Biochemist: The target is an RNA-binding protein from Hyphomicrobiales, or possibly one domain of it. Its site spans several strands, their adjoining loops, and a short helical stretch leading into an extended tail.

The target sequence: MAAGEQRIDKWLFFARVVKSRSLAQKLAVSGAVRVNREKISHAARLVRPGDVLTISIHDRIRILKILDSGDRRGPAPEAALLFQDLTSARADAKPAVSQDEG

The starting minibinder, with 72 residues and three helices: PKKPLTDKDYILMYAYIQFAMKLGFNAEELDAFIDFLMDYFDYNPIDDAALNKAFEKEIKRLRKERRAKEQQ

Backbone model:
Amino acid sequence: MAAGEQRIDKWLFFARVVKSRSLAQKLAVSGAVRVNREKISHAARLVRPGDVLTISIHDRIRILKILDSGDRRGPAPEAALLFQDLTSARADAKPAVSQDEG
Amino acid sequence: PKKPLTDKDYILMYAYIQFAMKLGFNAEELDAFIDFLMDYFDYNPIDDAALNKAFEKEIKRLRKERRAKEQQ
């Protein structure tokens, strides 16, 4: 039983962040994933509870705090137990930034 | 050594990232913007007005850089 550590490619797949293990590996090596402050380049990078992932997929950014490792890709309610989505607590807090003139 | 970002820092960072995405930032621009945000939170006193001004300046810089590339 792992002590909460897990390869990021497995974690992304088990947490249902991506649909396939192959896409998880591609994201991890392409620079699309930050663990805490560090942009990673290896699919085998170990992550653990308390780490915060910043993940760029297509035109979306997700910021997920790891709560636990997974042992399989289960249904969505099980996968949701693996992380806390840090974007939901401030969804109504908008920056006061001027709009582009275009 | 850099201090850890708090949950509040990440939540606020996400709000600004979403605004940049609505402005049509590509992946390279978003990556640079995220680096800027993480550095800003580490080194600057945070208040809403200063943060908004810094973000507006960086957003305008990145869009000017893209326009220059599109005219080549």

Structural biologist: All structures and binding effects here are computational predictions, with no experimental measurements behind them.

Biochemist: Met13, in the binder's first helix, only grazes target Thr54 and Ile63. True or false: Met13→Tyr would boost affinity.

Structural biologist: False; predicted affinity goes down. The variant has no reliable bound structure, so its contacts cannot explain why. Perhaps a rigid ring fits poorly where flexible methionine can adapt. The starting design remains the parent sequence, the best so far, on which each variant is built.

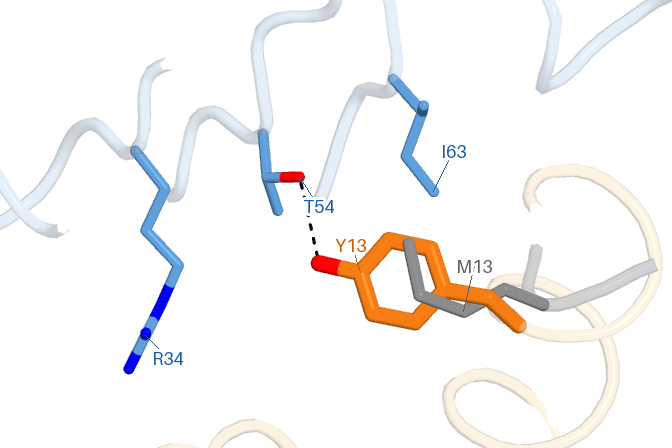
Met13→Tyr near target Arg34, Thr54 and Ile63, with the old side chain gray, the new one orange and target residues blue. Only one of the repeated predictions is pictured each time, with dashes for its possible hydrogen bonds; some don't hold up in repeat predictions, and the text doesn't count them.

Biochemist: Asp42, in the binder's second helix, lies against target Arg37 and forms a salt bridge with it. What is the impact of Asp42→Ala on binding strength?

Structural biologist: Predicted binding strength increases. Alanine hardly reaches Arg37, but the binder shifts: its Asp39 takes over the salt bridge and its Met38 meets target Thr54, while its Lys3 and Met38 lose backbone hydrogen bonds to Arg37. The smaller residue may allow better seating. Ala42 joins the parent sequence.

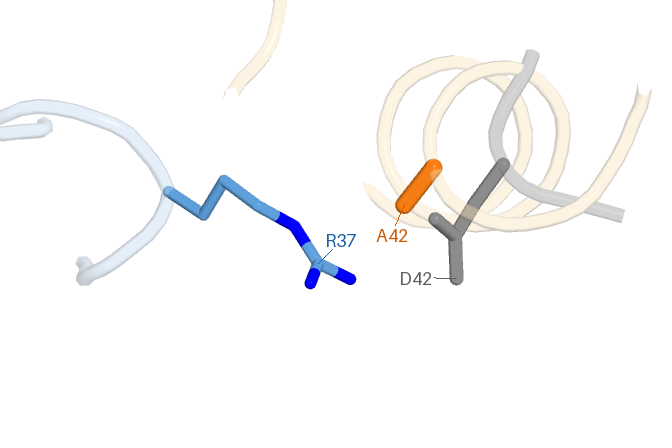
Asp42→Ala beside target Arg37.

Biochemist: Binder Tyr10, in the first helix, rests on target Val52, Ile63 and Leu86. Binder Asp31, in the second, has salt bridges to target Arg34 and Lys39, plus a backbone hydrogen bond to Arg34. In which direction does Tyr10→Leu + Asp31→Glu push binding?

Structural biologist: Sharply downward in the prediction, with no dependable placement of the binder. Leucine may underfill the hydrophobic patch, and the longer glutamate may misplace its charge, but their effects cannot be separated.

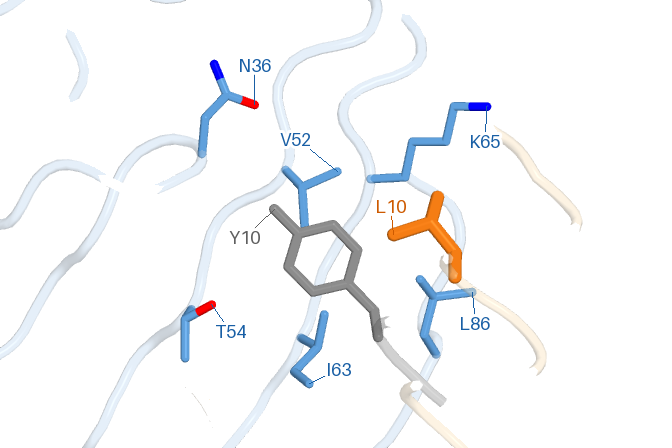
Tyr10→Leu among target residues including Val52, Ile63 and Leu86.

Biochemist: Asp48, in the binder's third helix, has no lasting contact with the target. True or false: Asp48→Tyr would raise affinity.

Structural biologist: True, computed affinity goes up. The tyrosine lies against target Asp92, while binder Ile11 gains contacts with target Ala89 and Ala91, and binder Leu12 with target Ala93. Exchanging a negative charge near Asp92 for a broad ring plausibly helps the tail settle. Tyr48 is carried forward.

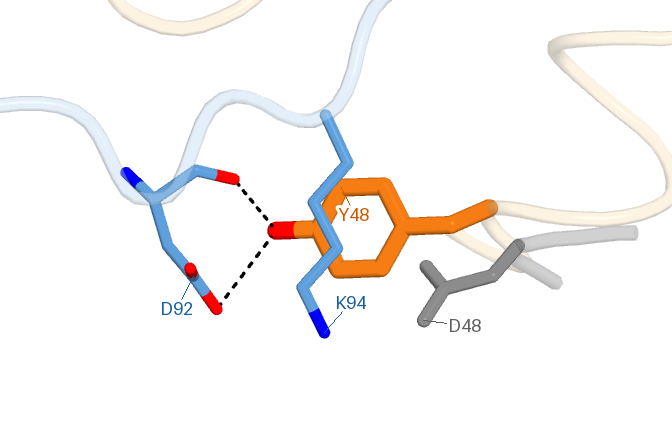
Asp48→Tyr near target Asp92 and Lys94, with the old binder laid onto the new pose.

Biochemist: Leu12, in the binder's first helix, now touches target Ala93. How does Leu12→Lys affect binding strength?

Structural biologist: Modelled binding strength decreases. Lysine keeps that contact and hydrogen-bonds to the Ala93 backbone, and binder Leu30 reaches target Ile61. However, binder Asp39 loses its salt bridge to target Arg37, and binder Asn52 its hydrogen bond to the target's Lys94 backbone. The new bond may not repay the cost of partly burying a charge.

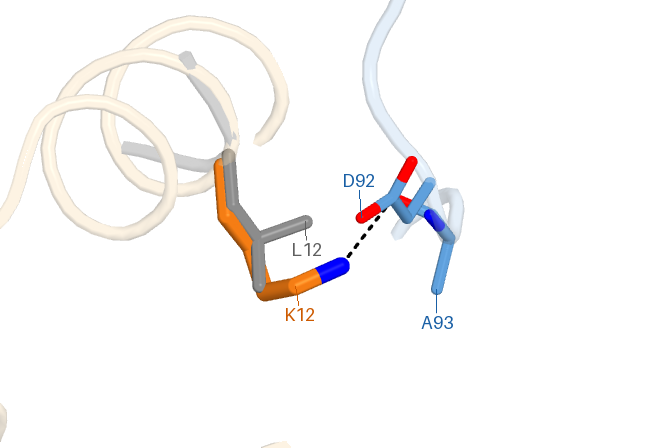
Leu12→Lys beside target Asp92 and Ala93.

Biochemist: Ile59, in the binder's third helix, just brushes target Val97. Which way does Ile59→Ala move binding?

Structural biologist: Upward, by prediction. Alanine makes no consistent target contact. Elsewhere, binder Met21 meets target Ile61, and binder Asn52 loses its bond to the target's Lys94 backbone. These contacts do not clearly explain the gain. Ala59 enters the parent sequence.

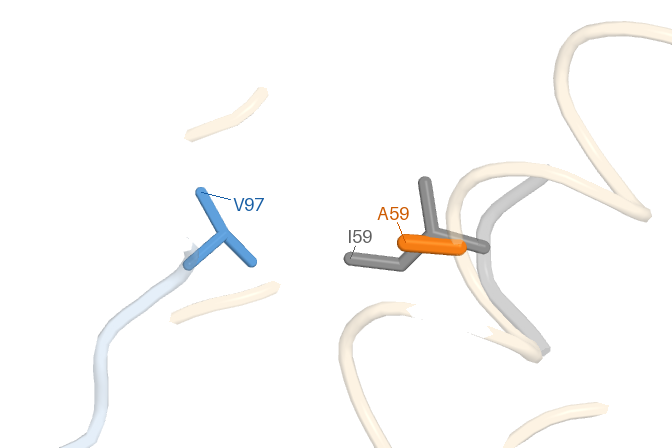
Ile59→Ala near target Val97.

Biochemist: Binder Asp31 pairs with target Arg34 and Lys39, and binder Tyr48 now leans on target Ala93. True or false: Asp31→Tyr + Tyr48→Ile would improve affinity.

Structural biologist: False; predicted affinity falls steeply. Tyr31 touches target Ser56 but gives up both salt bridges and the backbone hydrogen bond, and Ile48 has no stable partner. Binder Ala15 gains target Pro95, but binder Leu12 and Met21 lose their contacts. Lost charge pairing and a looser hold on the tail could both contribute.

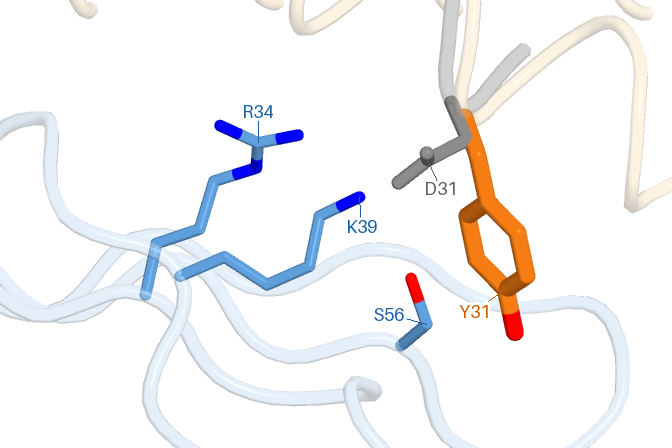
Asp31→Tyr with target Arg34, Lys39 and Ser56.

Biochemist: Met38, in the binder's second helix, lies along target Arg34 and Arg37. What does Met38→Tyr do to binding strength?

Structural biologist: Computed binding strength decreases greatly. Tyrosine contacts target Asn36 and Arg37, and hydrogen-bonds to the Asn36 backbone and to Thr54. Binder Leu30 gains target Ile61, but binder Leu5, Met13 and Met21 lose target Arg37, Ile63 and Ile61, respectively. The stiff ring probably disturbs the wider fit more than its hydrogen bonds help.

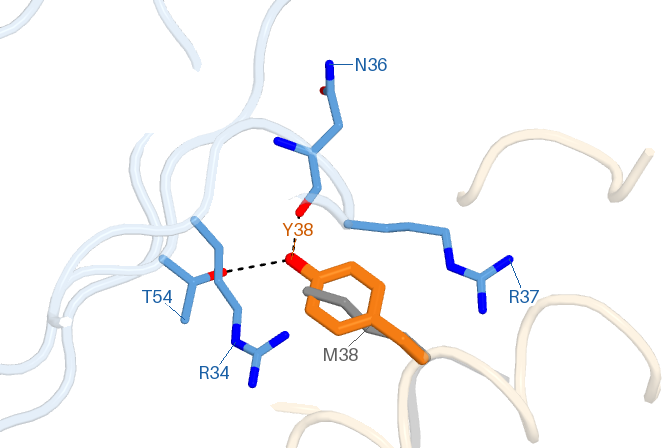
Met38→Tyr with target Arg34, Asn36, Arg37 and Thr54, the old binder laid onto the new pose.

Biochemist: In the binder's first helix, Asp7 forms a salt bridge with target Lys65 and touches Leu86, while Met21 rests on target Ile61. In which direction does Asp7→Phe + Met21→Ala push binding?

Structural biologist: Downward, as modelled. Phe7 keeps Leu86 but cannot pair with the lysine, and Ala21 leaves Ile61, only skimming target Asp59. Binder Leu12, Asp39 and Phe55 also lose contacts. Either the missing charge or the reduced hydrophobic cover could be responsible.

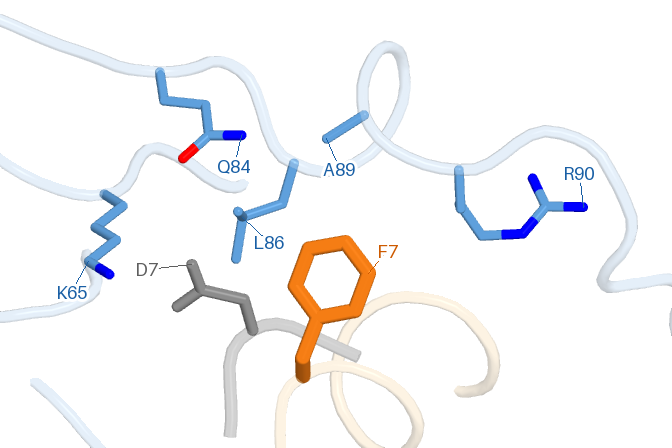
Asp7→Phe among target residues including Lys65 and Leu86.

Biochemist: Asn52, in the binder's third helix, hydrogen-bonds to the backbone of target Ala96. True or false: Asn52→Leu would boost affinity.

Structural biologist: False; affinity is expected to drop. Leucine finds no lasting contact, and binder Ile11, Leu12 and Met13 lose target Ala89, Ala93 and Ile63, respectively. An extended tail exposes backbone groups that an amide can bond to and leucine cannot, so asparagine likely helps pin it.

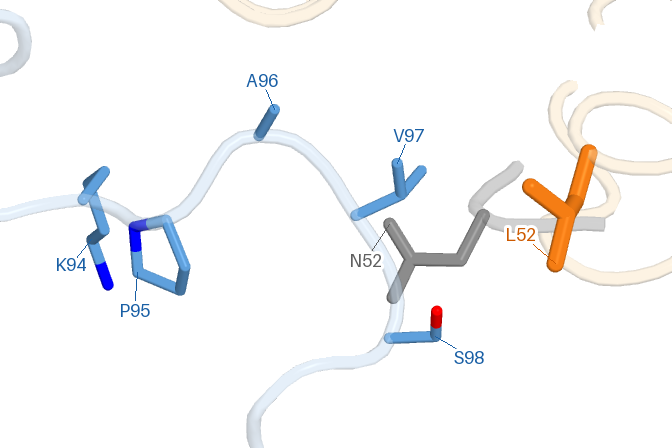
Asn52→Leu beside the target stretch from Lys94 to Ser98.

Biochemist: Lys2, in the binder's opening loop, touches target Arg37, bringing two positive charges close. What is the impact of Lys2→Arg?

Structural biologist: Predicted binding strength is essentially unaffected. Arginine keeps both the contact and the like charge, so presumably little changes energetically. The parent sequence retains Lys2.

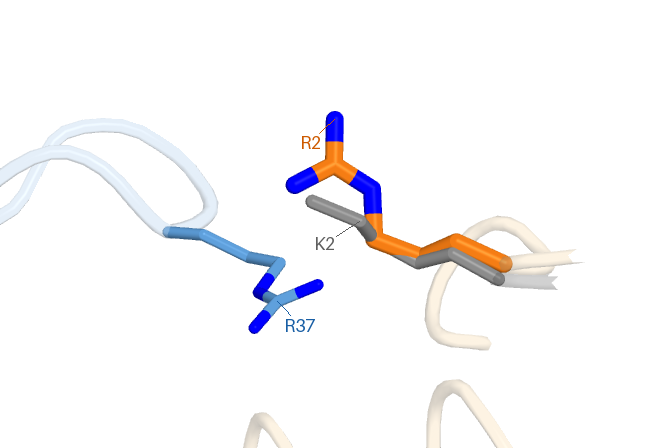
Lys2→Arg beside target Arg37.

Biochemist: Binder Phe19, in the first helix, sits against target Pro95 and Ala96. Binder Ile34, in the second, contacts target Arg34 and Thr54. Which way does Phe19→Trp + Ile34→Lys send binding?

Structural biologist: Downward in the prediction. Trp19 touches target Pro95 and Val97, while Lys34 trades its packing for a hydrogen bond to target Ser56. Binder Tyr10 and Met13 lose packing contacts, and Asn52 its bond to target Ala96. A positive charge near target Arg34 may be unfavorable, though the larger ring could also displace the tail.

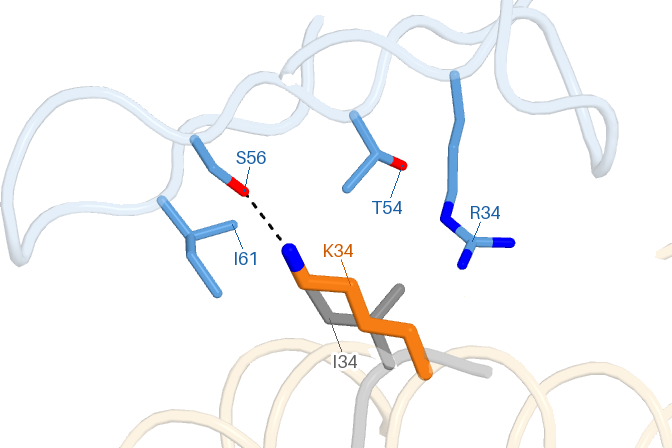
Binder Ile34→Lys with target Arg34, Thr54, Ser56 and Ile61.

Biochemist: Binder Leu12 still rests on target Ala93. True or false: Leu12→Glu would raise affinity.

Structural biologist: False; modelled affinity goes down. Glutamate scarcely reaches Ala93, and binder Phe19 and Met21 lose target Ala96 and Ile61, respectively. Since lysine also fares worse, this position seems to prefer an uncharged side chain.

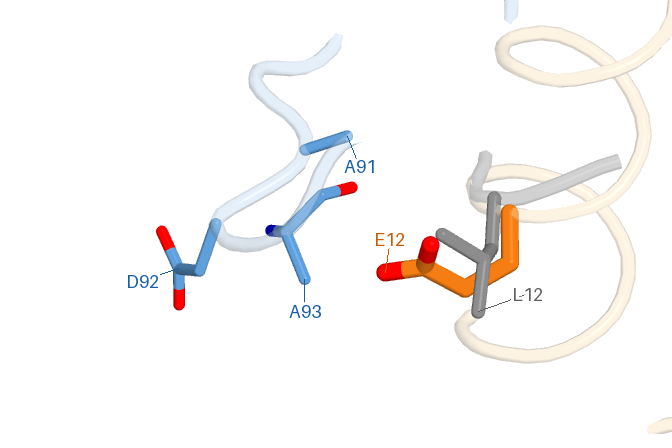
Leu12→Glu near target Ala91, Asp92 and Ala93.

Biochemist: Take that same leucine on target Ala93, together with Leu30 in the binder's second helix, which has no regular target partner. How does Leu12→Val + Leu30→Ile affect binding strength?

Structural biologist: Predicted binding strength increases. Val12 only brushes Ala93, but Ile30 settles against target Ile61. Binder Asn52 gains a hydrogen bond to the target's Lys94 backbone and contact with Pro95, while binder Asp39 loses its salt bridge. Different branching may improve the fit while keeping both positions hydrophobic, though neither replacement can be credited alone. Both join the parent sequence.

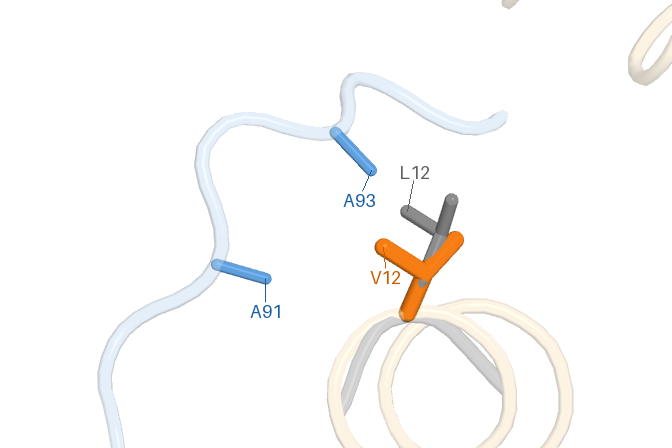
Leu12→Val near target Ala91 and Ala93.

Biochemist: Binder Phe19 now covers target Pro95, Ala96 and Val97, and binder Ile30 touches target Ile61. In which direction does Phe19→Tyr + Ile30→Phe push binding?

Structural biologist: Downward, as computed. Tyr19 preserves the tail contacts, whereas Phe30 loses Ile61 and finds no steady substitute. That points toward position 30, although this pair alone cannot establish it.

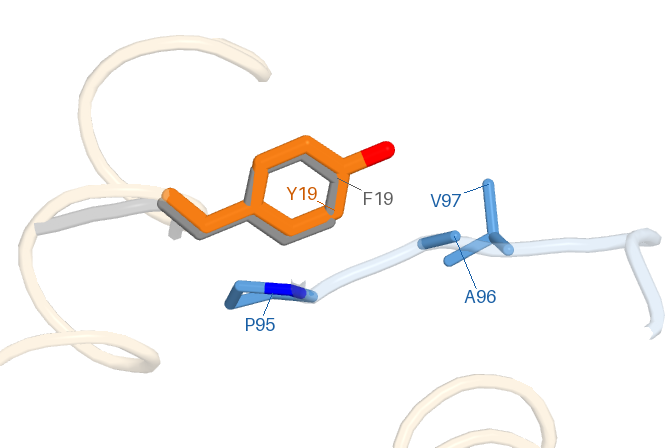
Phe19→Tyr in the double variant, with target Pro95, Ala96 and Val97.

Biochemist: Starting from those same tail contacts, true or false: Phe19→Tyr alone would boost affinity.

Structural biologist: False; predicted affinity stays about level. Tyrosine keeps the packing and adds a hydrogen bond to the target's Val97 backbone, and binder Asp39 regains its bridge to target Arg37. The hydroxyl may simply exchange bonds with water for a comparable one. This implicates Ile30→Phe in the preceding decline. The parent sequence keeps Phe19.

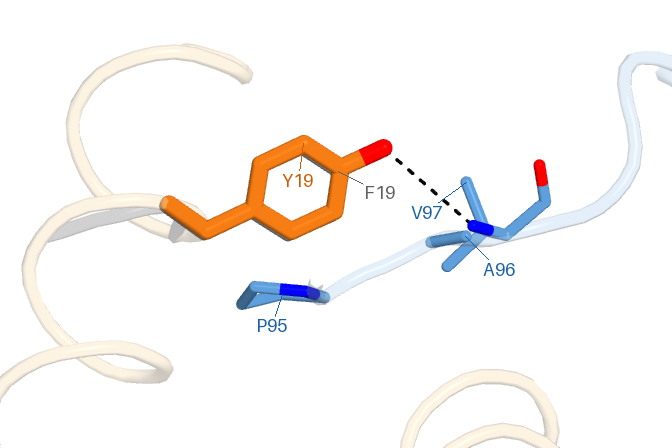
Phe19→Tyr alone, with target Pro95, Ala96 and Val97.

Biochemist: Ala49, in the binder's third helix, makes no persistent target contact. What is the impact of Ala49→Glu?

Structural biologist: Computed binding strength is about the same. Glutamate also stays clear of the target, probably leaving its charge in water, and is not carried forward.

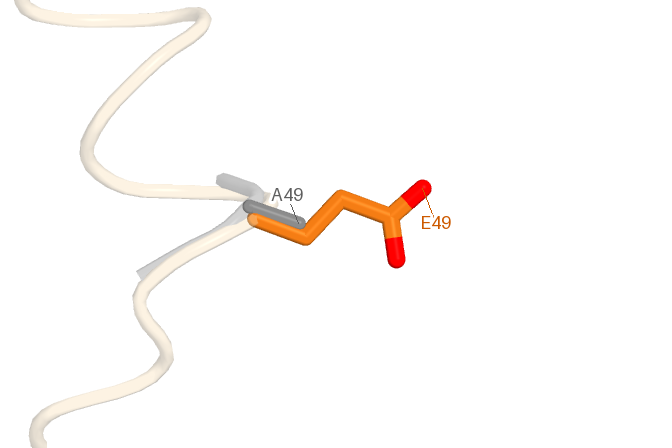
Ala49→Glu, with no target residue close enough to be drawn.

Biochemist: Which variant ranks best overall?

Structural biologist: The one carrying Leu12→Val + Leu30→Ile + Asp42→Ala + Asp48→Tyr + Ile59→Ala. It is predicted to bind far better than the start, and its interface is modelled with confidence.

Its sequence: PKKPLTDKDYIVMYAYIQFAMKLGFNAEEIDAFIDFLMDYFAYNPIDYAALNKAFEKEAKRLRKERRAKEQQ

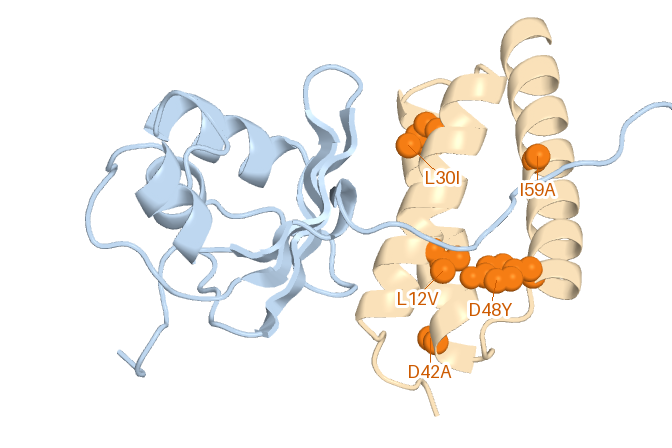
The whole final complex, with the target pale blue, the binder pale orange and side chains that differ from the start as orange spheres.

Biochemist: So what does this target want from a binder?

Structural biologist: The predictions favor a hydrophobic center edged by acidic residues. Binder Tyr10, Ile11 and Tyr14 cover the target surface around Val52, Ile63 and Leu86, while binder Ile17, Met21 and Ile30 gather on target Ile61. Binder Asp7, Asp31 and Asp35 pair with the positive charges of target Lys65, Arg34 and Lys39, and the nonpolar binder residues Ile34 and Met38 lie against the target's arginines.

Along the target's tail, they favor aromatic rings at binder positions 19 and 48, an uncharged aliphatic residue at 12, and asparagine at 52 to bond with the backbone. Alanine is preferred over the starting residues at 42 and 59.

They disfavor a charge at binder position 12, tyrosine at 13 or 38, leucine at 52 and probably phenylalanine at 30. Replacing Asp7, Tyr10, Met21, Asp31 or Ile34 in the binder also looks risky, though that evidence comes only from paired replacements. An added hydrogen bond is no guarantee of better predicted binding, especially when surrounding contacts are lost.